# Tuning a nanobody against a Rosistilla BON domain protein

An isoleucine on a helix, surrounded by polar and charged neighbours, was the most distinctive residue of this site. The target was a BON domain protein from Rosistilla, possibly just one domain of it, and the binder was a nanobody (VHH). All structures here were modelled, and every statement about binding is a prediction drawn from a computed interface score, with nothing measured.

Target sequence: MITETFATQIDNEPLQIRVDSVIRQHPHLRGMGIRPHAEGQNVVLSGTVRSYFIKQMAQEAVRSVPGADRVDNQIEVHW

Starting nanobody: EVQLVESGGGVVQPGGSLRLSCVASRITVRDHDMAWYRQTPGNQRDWLATIPSSGSTEYADSVKGRFTVSRDNAKNTVYLQMNSLRPEDTALYYCRDLTTNYWGQGTLVTVSS

Numbering runs sequentially along each chain, without an antibody scheme. That isoleucine was the target's I17, on a helical stretch with Q16, D20, S21, R24 and Q25, preceded by a loop from Q9 to P14. The nanobody's framework covered the loop: Y37 and W103 rested against target I10, Y37 hydrogen-bonded to E13, and W47 lay across E13, P14 and I17.

All mutations were in the nanobody. Each design was built from and compared with the parent sequence, meaning the best one so far.

## CDR2 and CDR3 around the target's I17

The first design was T50G+L98I. In CDR2, T50 only grazed target I17, while L98 in CDR3 sat against I17 and made a backbone hydrogen bond to R24. The pair was predicted to weaken binding. No reliable pose emerged, and the loss could not be assigned to either mutation.

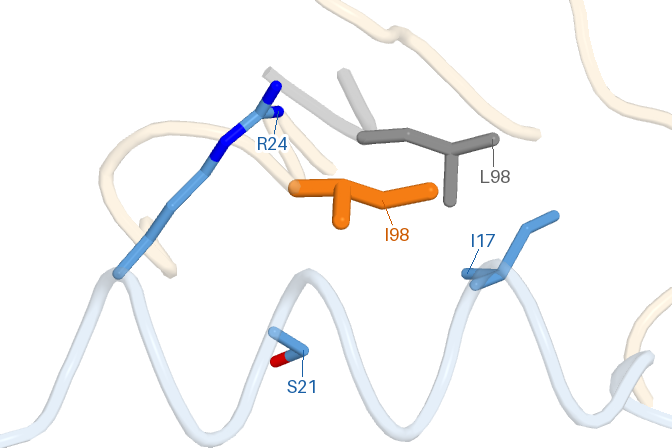
L98I near target I17, S21 and R24, with the old side chain in gray, the new one in orange and target residues in blue. The close-ups each come from a single predicted structure, whose polar contacts are dashed; the description keeps to bonds found in a majority of the models.

E58Q+L98I combined the same change beside I17 with a mutation at E58, a CDR2 residue that had no consistent contact with the target. Predicted affinity decreased, and the binder's placement was again uncertain. The shared L98I became a suspect, since isoleucine branches closer to the backbone than leucine does, but it was never tested alone.

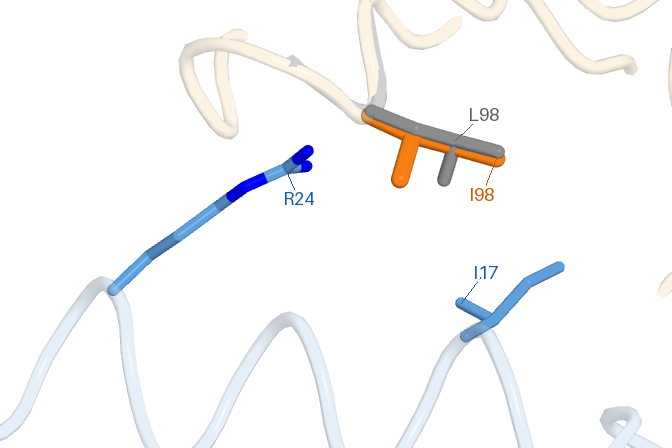
L98I, overlaid on the parent's pose, with target I17 and R24.

E58H+L98W put histidine at the non-contacting position and tryptophan where leucine had met I17 and R24. This design was inferior by the score and had no dependable pose. The large indole may have crowded the helix, although a contribution from H58 could not be excluded.

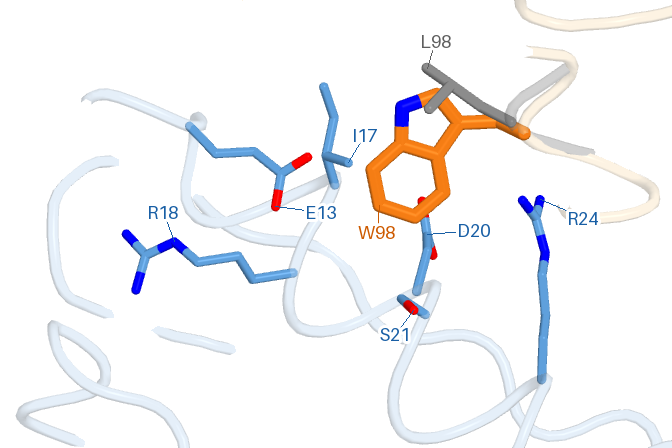
L98W, overlaid on the parent's pose, among target residues including I17, S21 and R24.

L98N changed only the leucine lying against I17. The modelled interaction got weaker, with no trustworthy arrangement of the complex. Asparagine is close to leucine in size but polar, so the result suggested that this spot favored a hydrocarbon surface.

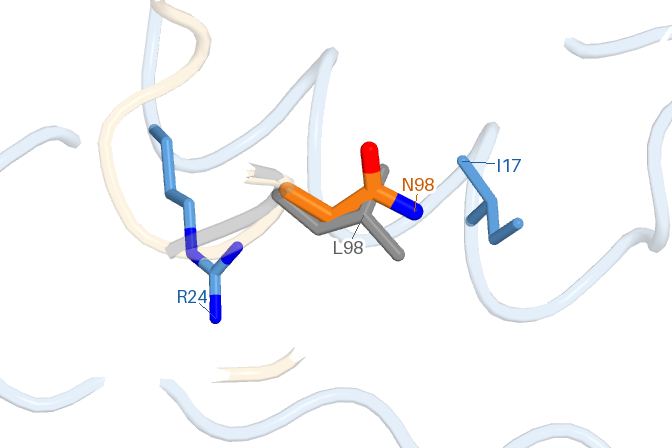
L98N, overlaid on the parent's pose, beside target I17 and R24.

T50S removed a methyl group from the threonine at the edge of I17. It was predicted to strengthen binding and became the parent sequence. Serine brushed I17 just as lightly as threonine had, so the contacts did not explain the gain.

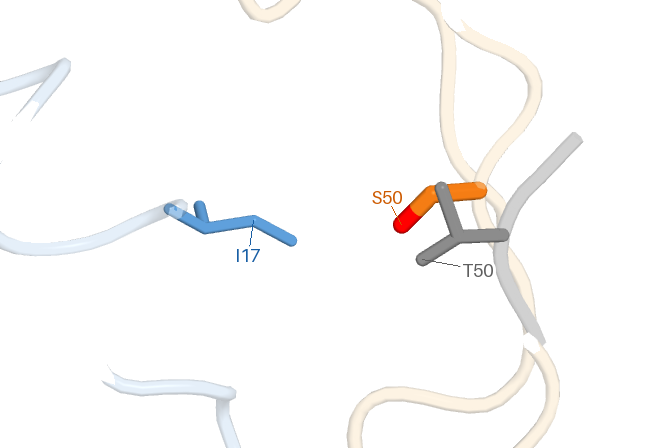
T50S next to target I17.

## CDR3 between the target's loop and helix

R96Q replaced the CDR3 arginine that formed a salt bridge with target E13. Predicted affinity decreased sharply, and the model could not place the binder with confidence. Glutamine can donate hydrogen bonds but has no charge, which pointed to the value of a positive group near E13.

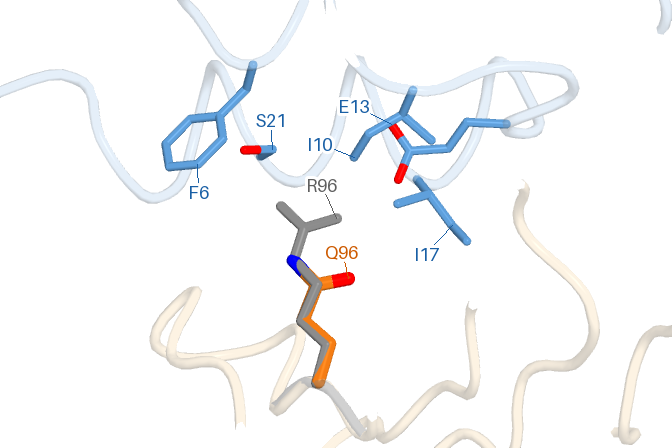
R96Q, overlaid on the parent's pose, with target residues including I10, E13 and I17.

R96G+L98I removed the side chain paired with E13 and reshaped the one against I17. The result was inferior by the score. The binder shifted, leaving G96 without a stable contact, while I98 touched I17 and S21 and made a backbone hydrogen bond to R18. Binder D31 and D33 gained hydrogen bonds to target Q25 and S21 respectively, and binder Q44 left target Q9. The new contacts apparently did not repay what was lost.

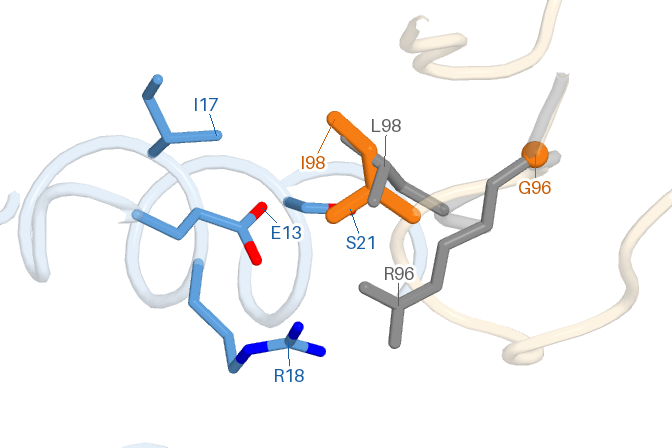
R96G+L98I with target E13, I17, R18 and S21, the parent binder overlaid on the new pose.

In L98I+N101V, the change beside I17 was joined by one at CDR3's N101, which had rested against target F6 and Q25. The modelled interaction got much weaker, and no credible pose was found. Valine's side chain cannot hydrogen-bond to a partner such as Q25, which may have mattered, but the two mutations could not be separated.

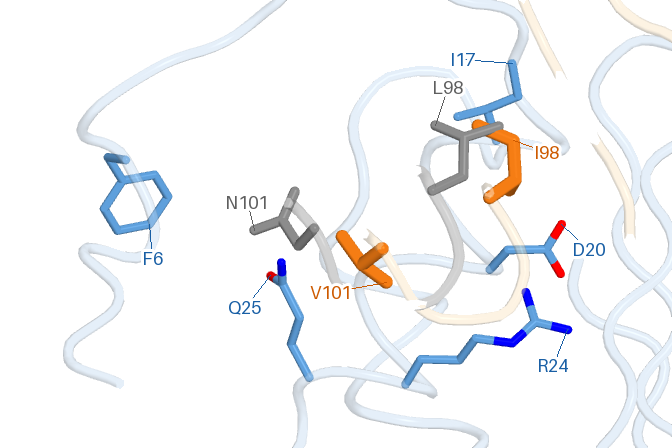
L98I+N101V near target F6, I17, D20, R24 and Q25.

R96Y exchanged the arginine facing E13 for an aromatic ring with a hydroxyl group. It was predicted to weaken binding greatly. The pose was unresolved, and bulk plus a hydrogen-bond donor seemed a poor substitute for the charge.

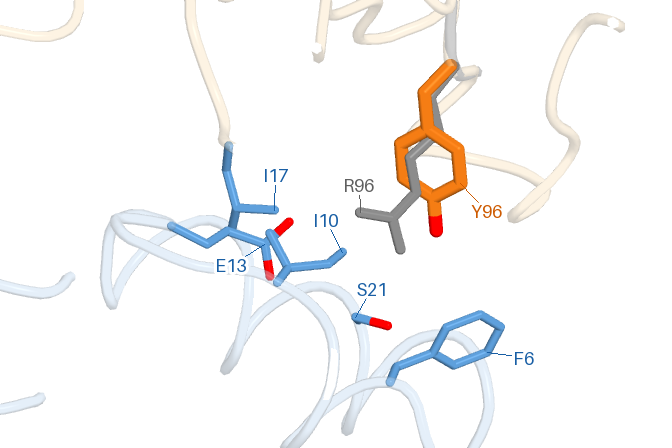
R96Y, overlaid on the parent's pose, near target F6, I10, E13 and I17.

With R96N, a short amide took the place of E13's salt-bridge partner. This design was far inferior by the score and also lacked a reliable pose. Neutral side chains of quite different sizes had now scored poorly here, supporting charge as the likely explanation.

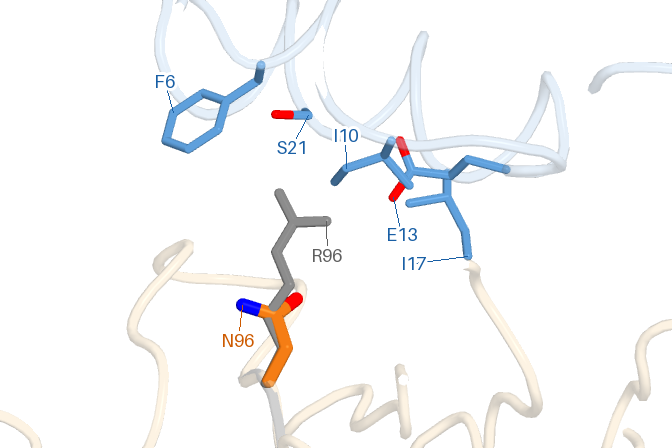
R96N, overlaid on the parent's pose, near target I10, E13, I17 and S21.

## The CDRs along the helix face

P52W introduced a large aromatic side chain in CDR2, where proline had made no lasting contact with the target. Predicted affinity increased, and the mutation joined S50 in the parent sequence. W52 lay against target Q16 and I17, probably burying helix surface that proline could not reach. The framework contacts also changed: R45 and W47 lost their backbone hydrogen bonds with target D11, W47 gained one to N12, and binder D46 was no longer near the like-charged D11. Relief of that repulsion may have helped too.

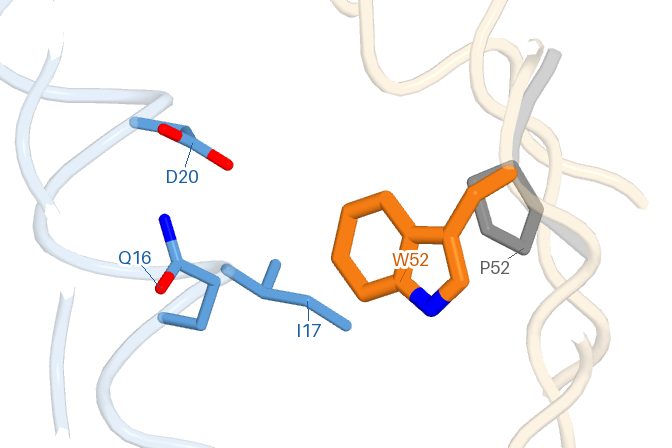
P52W beside target Q16, I17 and D20.

D33L altered a CDR1 aspartate with mixed surroundings: it formed a salt bridge with target R24 but sat close to the negative D20. The modelled interaction got weaker. In a shifted pose, L33 leaned against R24, binder W52 hydrogen-bonded to D20, and L98's backbone hydrogen bond moved from R24 to Q25, while N101 lost its bond to Q25. The salt bridge was probably worth more than the nearby repulsion cost.

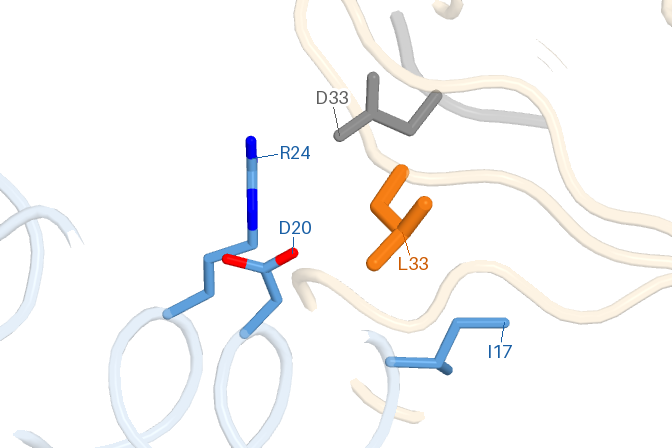
D33L with target I17, D20 and R24.

L98R placed a long, positive side chain where leucine had touched I17 and bonded through the backbone to R24. Predicted affinity fell steeply, and the binder's position was left uncertain. A charged group likely suited I17 poorly, and it may also have been repelled by the target's R24.

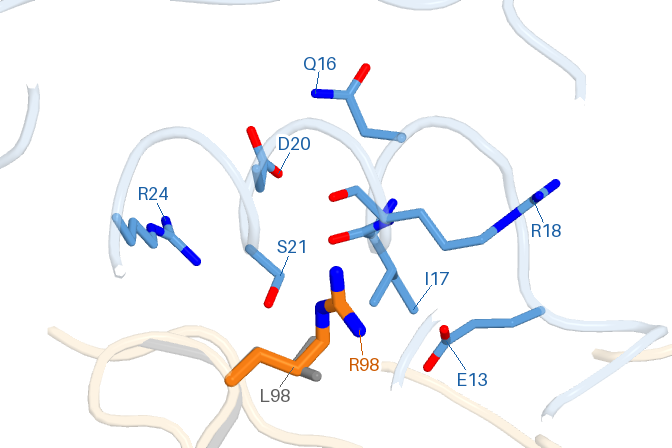
L98R, overlaid on the parent's pose, among target residues including I17, R18, D20 and R24.

D33W put tryptophan in place of the aspartate that paired with R24 and neighboured D20. It was predicted to weaken binding by a wide margin. W33 reached Q16, I17 and D20, but the pose moved, W52 lost I17, and the hydrogen bonds from L98 to R24 and from N101 to Q25 disappeared. Besides giving up the salt bridge, the new ring appeared to compete with W52 for the same patch.

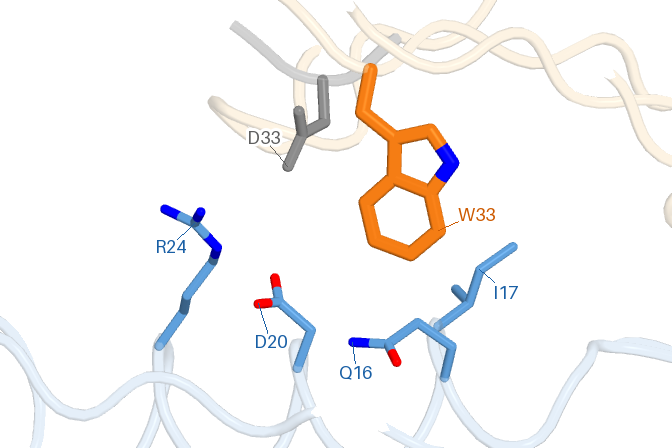
D33W near target Q16, I17, D20 and R24.

## The contacts with I17, R24 and E13

S50K+T99S changed two residues with only marginal contacts, S50 at target I17 and CDR3's T99 at target R24. The combination was far inferior by the score and gave no convincing pose. A long, charged lysine beside I17 was the more obvious suspect, though neither mutation was isolated.

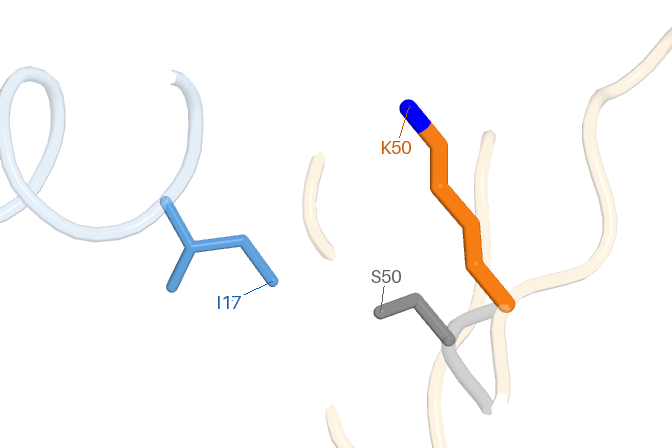
S50K beside target I17.

S50V+T99V placed valine at those same lightly touching positions, by I17 and R24. The modelled interaction got stronger, and both mutations entered the parent sequence. V50 now made a firm contact with I17, V99 still only skimmed R24, and binder W47 gained contact with target N12. Better hydrophobic cover for I17 was a plausible reason, but the credit belonged to the pair.

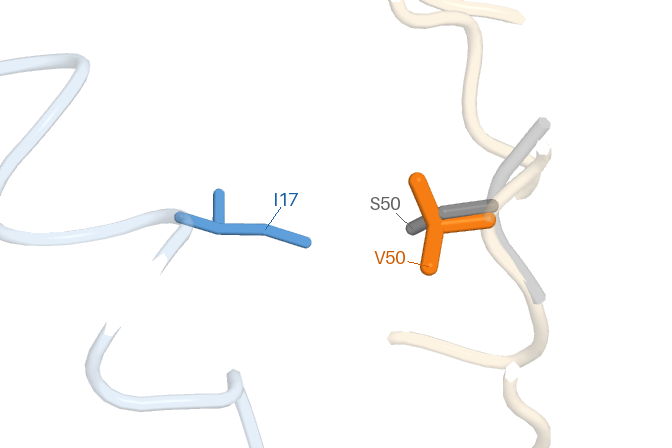
S50V next to target I17.

R96K+V99N swapped the arginine paired with E13 for another positive residue and made the valine at the fringe of R24 polar. Predicted affinity was essentially unchanged, so the parent sequence was kept. K96 held no steady contact, while N99 settled against R24 and binder R45 reached target I10. Those gains may have offset the lost salt bridge, or lysine's charge may have remained useful without a fixed pairing.

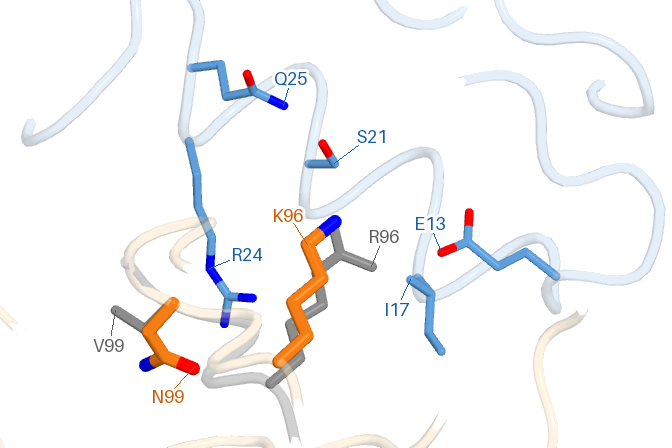
R96K+V99N with target E13, I17, S21, R24 and Q25.

## The whole interface

The best design carried T50V+P52W+T99V relative to the start, with position 50 having passed through serine. It was far superior to the starting nanobody by the score, and its modelled interface was moderately confident.

Final nanobody: EVQLVESGGGVVQPGGSLRLSCVASRITVRDHDMAWYRQTPGNQRDWLAVIWSSGSTEYADSVKGRFTVSRDNAKNTVYLQMNSLRPEDTALYYCRDLVTNYWGQGTLVTVSS

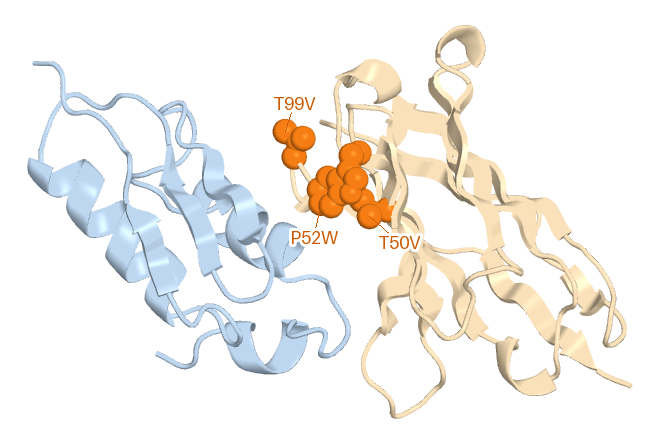
The final complex, with the target in pale blue, the binder in pale orange and side chains that differ from the start as orange spheres.

The predictions favored surrounding the target's I17 with nonpolar side chains, here the binder's W47, V50, W52 and L98. Position 52 had room for a large aromatic that also covered Q16. Position 50 did well with compact residues, either serine or, alongside V99, valine. Position 98 did best as leucine: asparagine and arginine lowered predicted affinity, as did every combination containing isoleucine or tryptophan there.

Around that patch, the models favored complementary charges, with a positive residue at binder position 96 for target E13 and aspartate at 33 for target R24, despite the nearby D20. The framework's Y37 and W103 covered target I10, and W47 spanned N12 to P14, although none of these binder residues was varied. Position 99 appeared more tolerant. The changes the predictions argued against were neutral residues at 96, hydrophobic replacements at 33, and long positive side chains beside the target's I17.